# Mutating a helical minibinder against a hydrogenase maturation protease

The surface this binder covers has two main parts: a largely hydrophobic patch formed by a helix and nearby loops, and a set of loops offering both nonpolar contacts and hydrogen bonds. It belongs to a hydrogenase maturation protease from unclassified Elusimicrobiota, and the sequence may represent one domain of that protein.

Target sequence: MAGAKTLLLGLGNTILCDDAAGIMVAREIGRLLDGGSIDCMEASCAGWRLVDILSGYEKAVIIDAIVGSGAQPGECCRVIDKCGAARSLRLCSSHGMGMDEAIALARSSGRPMPEHISVYAVEVVNPYEFGEAITPEVAVRIPAIARQIIDEEKLLS

Starting binder, 74 residues: MSEAGRRERARQRLINRLIRELRRMSYRELRVVRRQRRRVRREGGPYAEKRLAQADEEERYLILFLAWQDEVEQ

Here is the predicted structure of the unmutated complex.
């Protein structure tokens, strides 16, 4: 089978200021990698759409914005644990379906899901207001975050 | 029935309960999305065209999820 084995997915909303941070990091990674076996995608919603997007890839690297994780603005952390401990605007919700639940449900129904999924959260300041500008403190970190993820996930081979 | 069989059936019942809970939450969210879309259509506002497109996309995936759940519960 020909096709990409790894998906790089930026989550966010490009009209909500810092909420686009995950998308901006994903775009920077895509620029640095210049193709190969990695598909780059963006999405502004989660839940079942993530199942559709993820289906068929062997590995996925997902990047999203977060507020109030305890990190400084522009810091990026790999989220290791369950959906309940990761607080992103799209990946976990106290009132909706989280990513972990959707993936578990898809696997139980025989839908092919990646065996390896990594989630990165970028601490941001203002993902609430309509606008396209990223907080300068966050924006300046985007190149370093992109290189961090490339290194940790071994996206350059 | 074996002990392994009983554990598997218990797990399946738990999964089915989770599915029903997620279905109820999805219906609630669908109503919110539809209400928000109607408000944007009536009142407009910043990025109205893109906001309507985003709402349409969100609704589509909620409907697909609910339809898929009907198949899985069988």

Every structure and binding outcome here is a computational estimate, and none has been measured.

The binder's first helix lays I19, L22 and M25 against target L105, M97 and G96, respectively. Binder P46 and Y47 in the connecting loop, with K50, R51 and Q54 in the second helix, meet target N13, I15 and F130 to E132. Farther along, binder E57 and Y61 engage target R49, while binder F65 and W68 cover target W48 and L105.

Each trial mutates the baseline, meaning the best design so far.

## Trial 1: E21→L and R34→D

The pair E21→L and R34→D is a predicted regression from the baseline. Neither original residue, both in the first helix, holds a steady target contact. The variant cannot be placed reliably on the target, so contacts do not explain the loss.

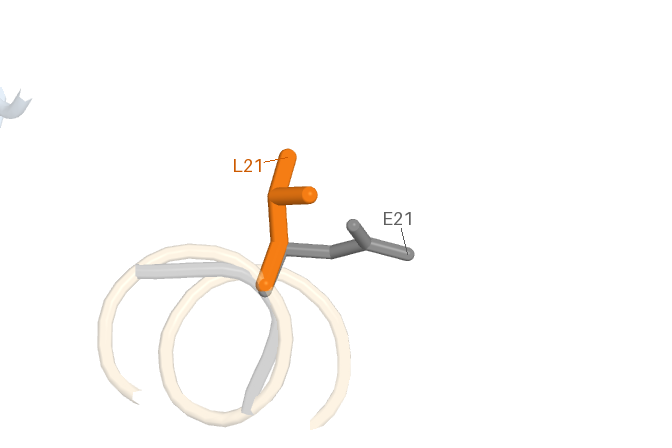
Binder E21→L is overlaid on the earlier pose, old side chain gray and new orange, with no target residue (blue in other close-ups) near enough to draw. Dashes in these pictures mark polar contacts in a single prediction; the description keeps to bonds found in a majority of the models.

## Trial 2: L22→F and F65→M

By the model's reckoning, the variant with L22→F and F65→M binds about as well as the baseline, which stays in place. Binder F22 reaches target W48 and L105 as well as M97, while binder M65 keeps only W48 of those three. The helices in effect trade an aromatic ring, and gain and loss may cancel.

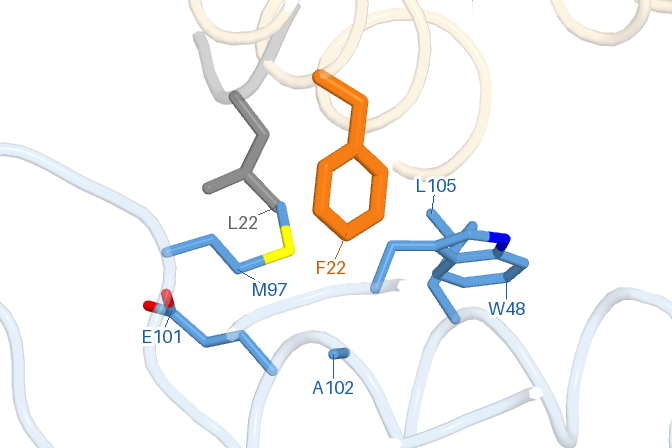
Binder L22→F is shown with target W48, M97 and L105.

## Trial 3: Q36→R and Y61→R

With Q36→R and Y61→R, the binder is expected to rank alongside the baseline, and neither mutation is kept. Binder position 36 has no steady contact in either form. The pose shifts, and binder R61 lies against target I53, whereas the tyrosine lies against target R49. The first helix gains contacts as binder W68 loses target S109, suggesting a rearrangement without net benefit.

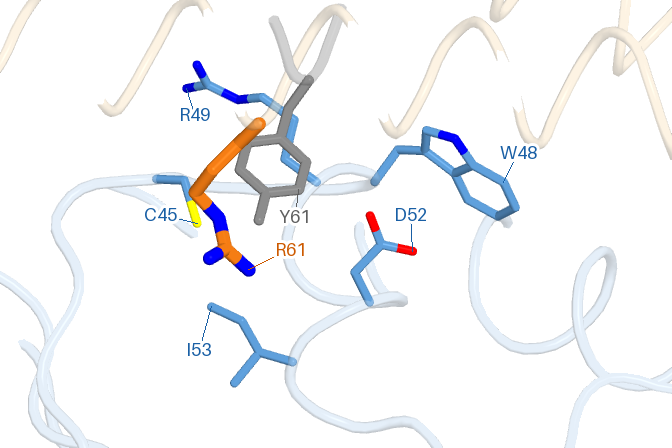
Binder Y61→R is shown with target R49, D52 and I53.

## Trial 4: M25→N and F65→W

Predicted affinity following M25→N and F65→W stays near that of the baseline, which is retained. Polar binder N25 gives up target G96. The larger binder W65 keeps target W48 but exchanges M97 and L105 for G47 and A102, so the extra bulk seems to relocate packing more than add to it.

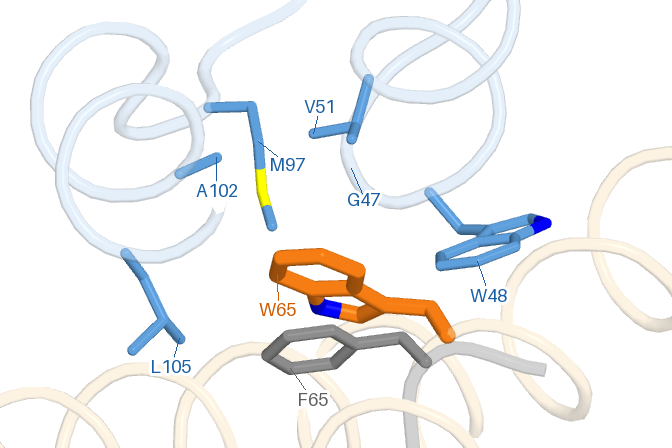
Binder F65→W is shown with target G47, W48 and A102.

## Trial 5: L14→E and E21→L

The pair L14→E and E21→L is a large predicted improvement, and it becomes the new baseline. Binder E14 only grazes target S108, while binder L21 gains a contact with target E101. Elsewhere on the first helix, binder I15 and L18 settle onto target L105, with L18 also reaching target A104. Some contacts with target G96, M97 and S109 lapse.

Removing a negative charge near target E101 plausibly lets the helices pack together. However, E21→L also appears in the unfavorable first trial, so its partner mutation matters, and neither change earns the credit alone.

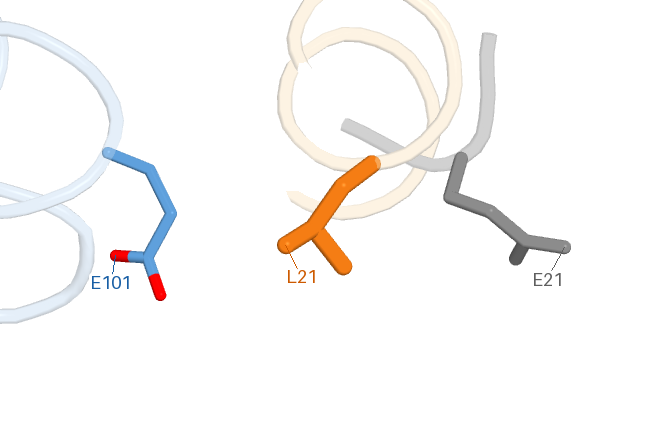
Binder E21→L is shown with target E101.

## Trial 6: Y47→L and Y61→M

The model rates the variant with Y47→L and Y61→M a far weaker binder than the baseline. Binder L47 touches the same four target residues as the tyrosine but cannot supply its hydrogen bond to target E132. Binder M61 loses target W48 and R49, and the pose shifts. A new salt bridge from binder K50 to target E132 apparently does not compensate.

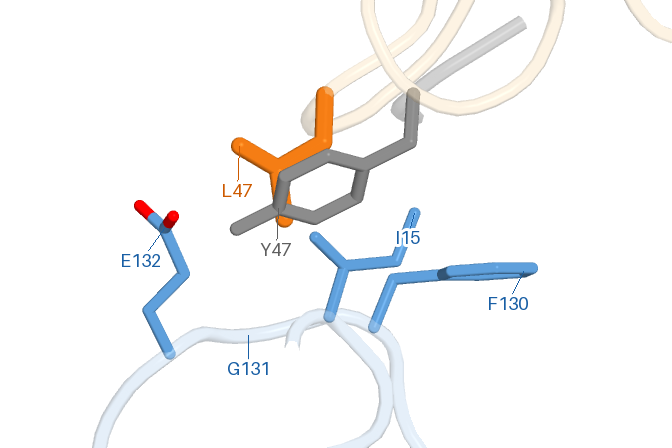
Binder Y47→L is shown with target I15, F130, G131 and E132.

## Trial 7: E29→Q, Q69→F and V72→L

With E29→Q, Q69→F and V72→L, the binder is predicted to rank above the baseline, and all three mutations are carried forward. Near the end of the second helix, binder F69 rests on target L105, which the glutamine only brushes. The longer binder L72 reaches target L105 while keeping S109. Binder Y61 also gains target C45, and binder W68 gains target V51.

Fuller burial of the target's leucine is a reasonable explanation. Binder position 29 has no steady contact before or after, though the loss of its charge could contribute.

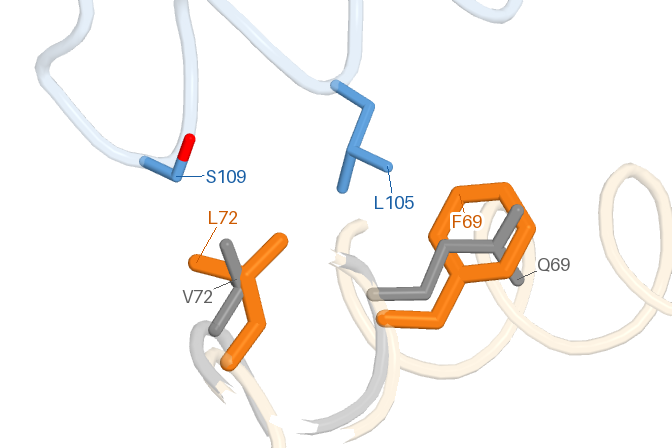
Binder V72→L and Q69→F are shown with target L105 and S109.

## Trial 8: L22→F, Y47→Q and Q54→E

Computed affinity following L22→F, Y47→Q and Q54→E falls far below the baseline's. No reliable pose emerges, so only the old contacts offer clues. Binder L22 fits among target G98, E101, A102 and L105, while binder Y47 and Q54 hydrogen-bond to target E132 and N13, respectively. Disturbing both parts of the interface together may leave too little to hold it.

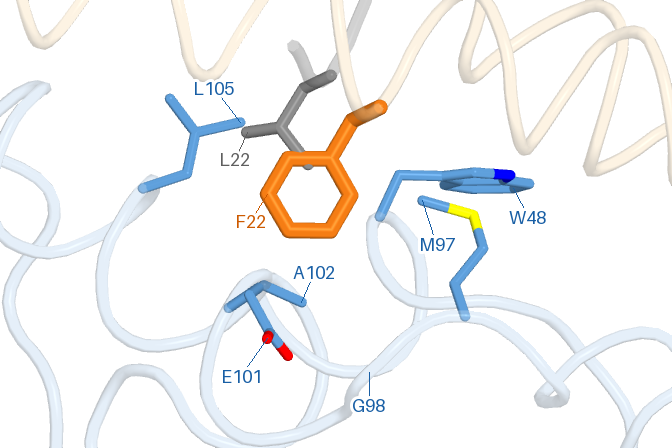
Binder L22→F is shown with target G98, E101, A102 and L105.

## Trial 9: P46→I, R51→N and W68→F

The combination of P46→I, R51→N and W68→F is a large predicted regression from the baseline. Binder positions 46, 47 and 51 all lose target F130, although binder R39 picks it up. The smaller ring of binder F68 meets target W48 in place of V51, L105 and A106. Losing the rigid proline may also loosen the loop, but these effects cannot be separated.

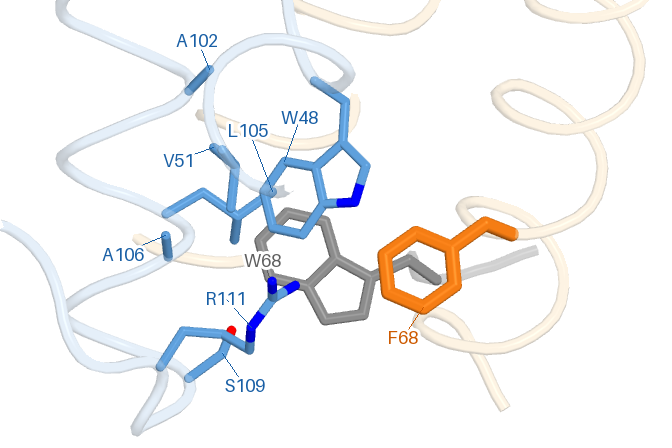
Binder W68→F is shown with target W48, V51, L105 and A106.

## Trial 10: I15→F, L21→I and L22→A

As modelled, the variant with I15→F, L21→I and L22→A binds far more weakly than the baseline. Binder F15 keeps the isoleucine's partners, but binder I21 moves from target E101 to M97. Binder A22 meets target W48 and M97 in place of the leucine's four partners. Alanine is probably too short to fill that space, and the β-branched isoleucine may suit a helix less well than leucine.

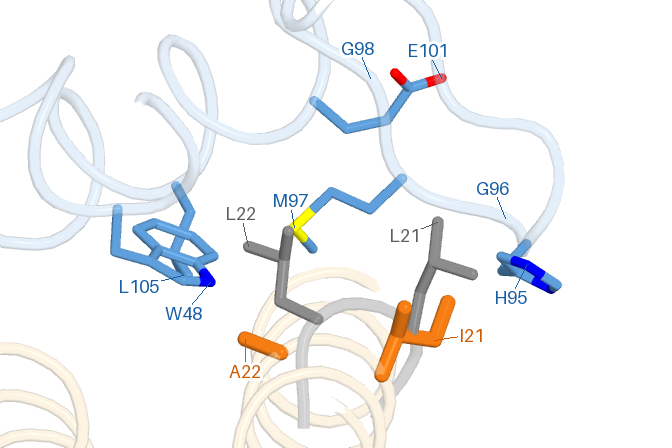
Binder L22→A and L21→I are shown with target W48, M97, E101 and L105.

## Trial 11: E57→Y, Y61→F and F65→K

With E57→Y, Y61→F and F65→K, the binder is expected to rank far below the baseline, and its placement is uncertain. Binder E57 has no steady contact to lose in this baseline. Binder Y61 hydrogen-bonds to target R49, which a phenylalanine side chain cannot do. Lysine puts a charge where binder F65 covers target W48 and A102, plausibly a costly change on a nonpolar surface.

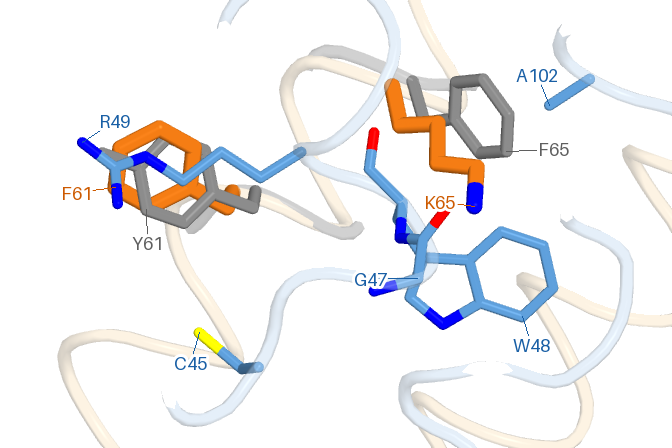
Binder Y61→F and F65→K are overlaid on the earlier pose beside target C45, W48, R49 and A102.

## Trial 12: R11→Y, L18→F and L21→Q

Predicted affinity following R11→Y, L18→F and L21→Q drops steeply from the baseline. Binder Y11 loses the arginine's hydrogen bond to the backbone of target S108. Binder F18 keeps target E101 but loses A104 and L105, and binder Q21 has no steady contact. Binder I15 and L22 also leave target L105, suggesting that the first helix no longer sits snugly.

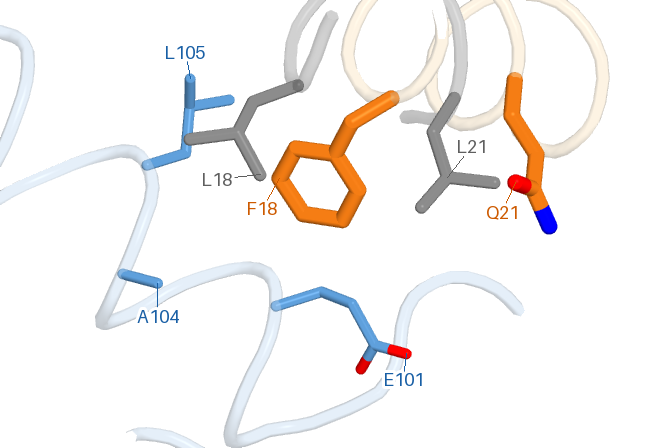
Binder L18→F and L21→Q are shown with target E101, A104 and L105.

## Trial 13: Q29→I and E58→D

The pair Q29→I and E58→D is a large computed step back from the baseline. Binder Q29 has no steady contact, and binder E58 lies against target C45, which the shorter aspartate might miss. With no trustworthy pose for the variant, these sparse contacts leave the size of the loss unexplained.

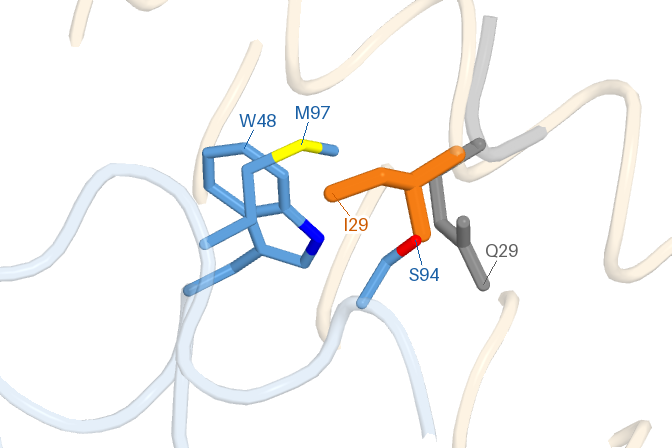
Binder Q29→I is overlaid on the earlier pose near target W48, S94 and M97.

## Trial 14: R11→Y, I15→V and L22→M

By the model's estimate, R11→Y, I15→V and L22→M give a far weaker binder than the baseline. This time binder Y11 keeps the hydrogen bond to the target S108 backbone. However, the shorter binder V15 only skims target L105 and S108, and binder M22 trades target G98 and L105 for W48. Thinner packing around target L105 is again a likely contributor.

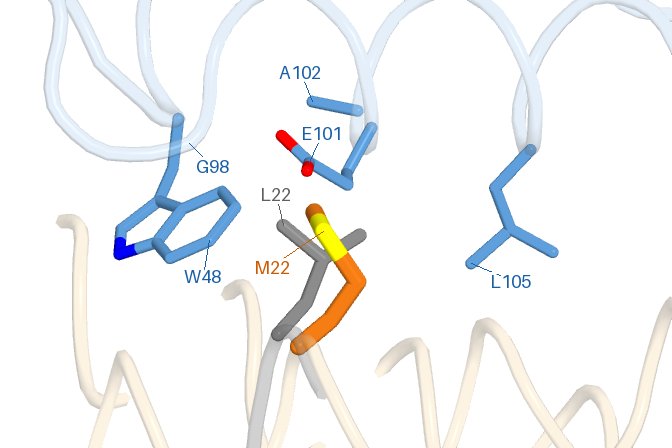
Binder L22→M is shown with target W48, E101, A102 and L105.

## Trial 15: R51→I and Q54→V

With R51→I and Q54→V, the binder is predicted to rank below the baseline. Binder I51 still touches target I15 and F130, but nonpolar binder V54 cannot keep the hydrogen bond to target N13. Binder P46 also loses target F130, and binder Y47 loses its bond to target E132. This region appears to need polar partners as well as packing.

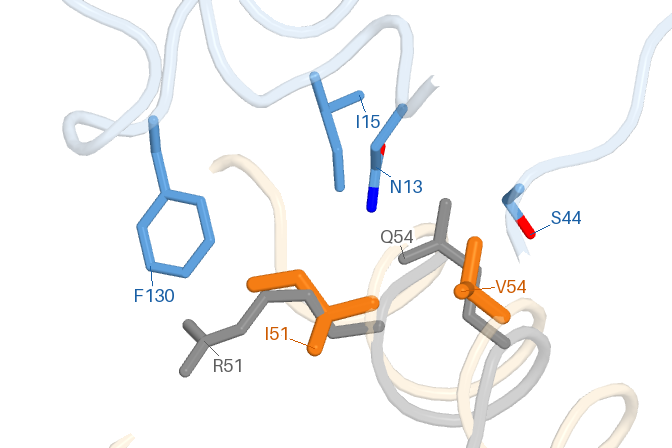
Binder R51→I and Q54→V are shown with target N13, I15, S44 and F130.

## Trial 16: L18→R and R51→Q

Modelled affinity following L18→R and R51→Q decreases relative to the baseline. Binder R18 looks well accommodated, forming a salt bridge with target E101 while still covering A104 and L105. Binder Q51 loses target I15, however, and binder P46 and Y47 suffer the same losses as in the previous trial. That repetition suggests that binder R51 helps position the loop, though no trial changes it alone.

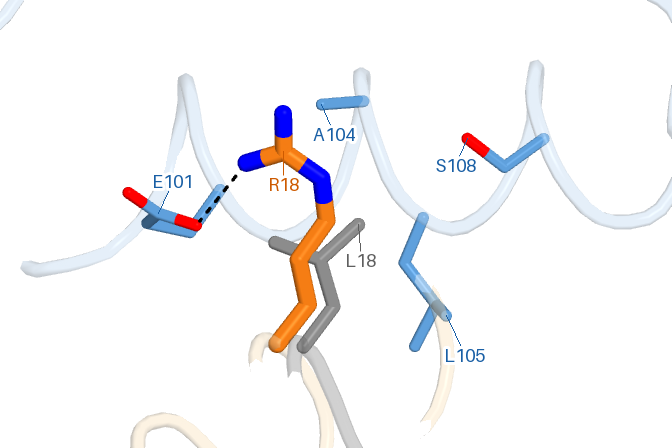
Binder L18→R is shown with target E101, A104, L105 and S108.

## Trial 17: R51→E, L62→M and W68→V

The set R51→E, L62→M and W68→V is a large predicted decline from the baseline, with no dependable pose. Binder L62 has no steady contact to lose. Glutamate reverses the charge of binder R51 beside target I15 and F130, and valine is probably too small to span target V51, L105 and A106 as binder W68 does.

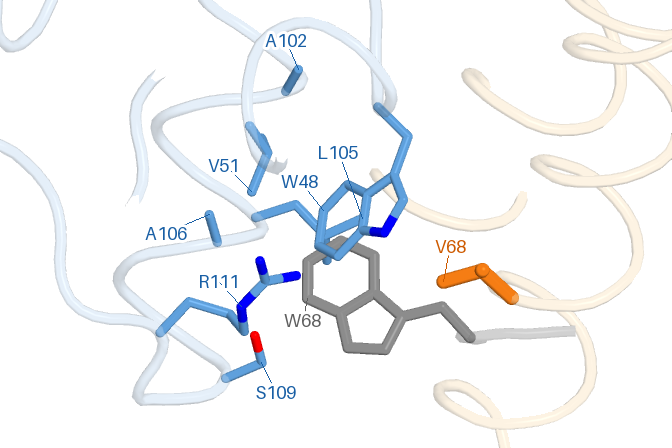
Binder W68→V is shown with target V51, L105 and A106.

## Trial 18: Y61→R and L72→V

The model judges the variant with Y61→R and L72→V a far weaker binder than the baseline. Binder R61 leaves target C45 and R49 for a salt bridge with D52, and binder V72 loses target L105. The pose shifts, costing binder R11, L18 and L21 contacts with the target helix. Y61→R is tolerated in the third trial, also with valine at 72, so its cost may depend on how the first helix sits.

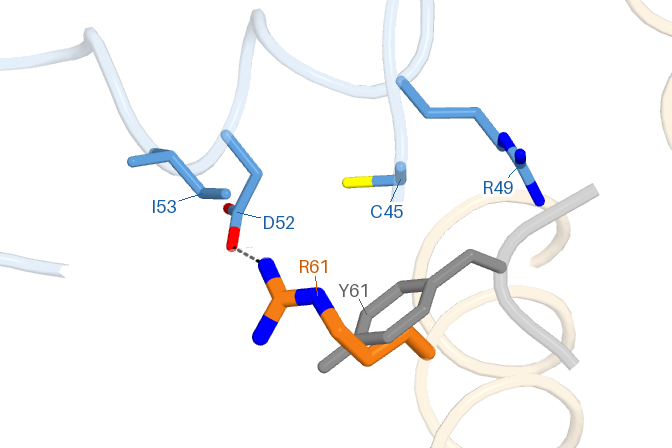
Binder Y61→R is shown with target C45, R49, D52 and I53.

## The design with L14→E, E21→L, E29→Q, Q69→F and V72→L

The best design overall comes from trial 7 and includes the mutations of trial 5. It is predicted to bind far better than the starting design, and its interface is modelled with confidence.

Final binder: MSEAGRRERARQREINRLIRLLRRMSYRQLRVVRRQRRRVRREGGPYAEKRLAQADEEERYLILFLAWFDELEQ

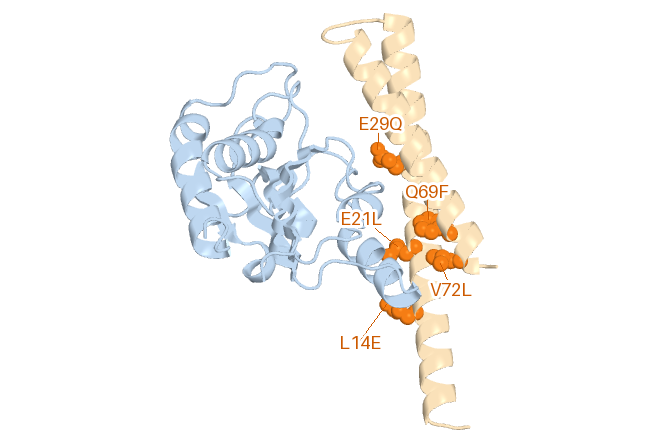
The whole complex shows the target in pale blue and the binder in pale orange, with side chains that differ from the start as orange spheres.

## What this target wants from a binder

Because every trial combines mutations, preferences at single positions remain inferences. Above all, the predictions favor hydrophobic cover around target L105 from both helices: aliphatic side chains at binder positions 15, 18, 19, 22 and 72, and aromatic ones at 68 and 69. They also favor leucine at binder 21, facing target E101, and a large nonpolar residue at binder 65, against target W48.

Elsewhere they favor packing combined with hydrogen bonds: binder Y47 to target E132, binder Q54 to target N13, and binder Y61 to target R49. Binder P46 and R51 complete the fit against target F130.

The predictions argue against shrinking the side chains around target L105, placing lysine at binder 65, or removing those hydrogen-bonding groups. A new salt bridge is no guarantee of progress, since all three variants that gain one lose other contacts and are predicted to bind more weakly.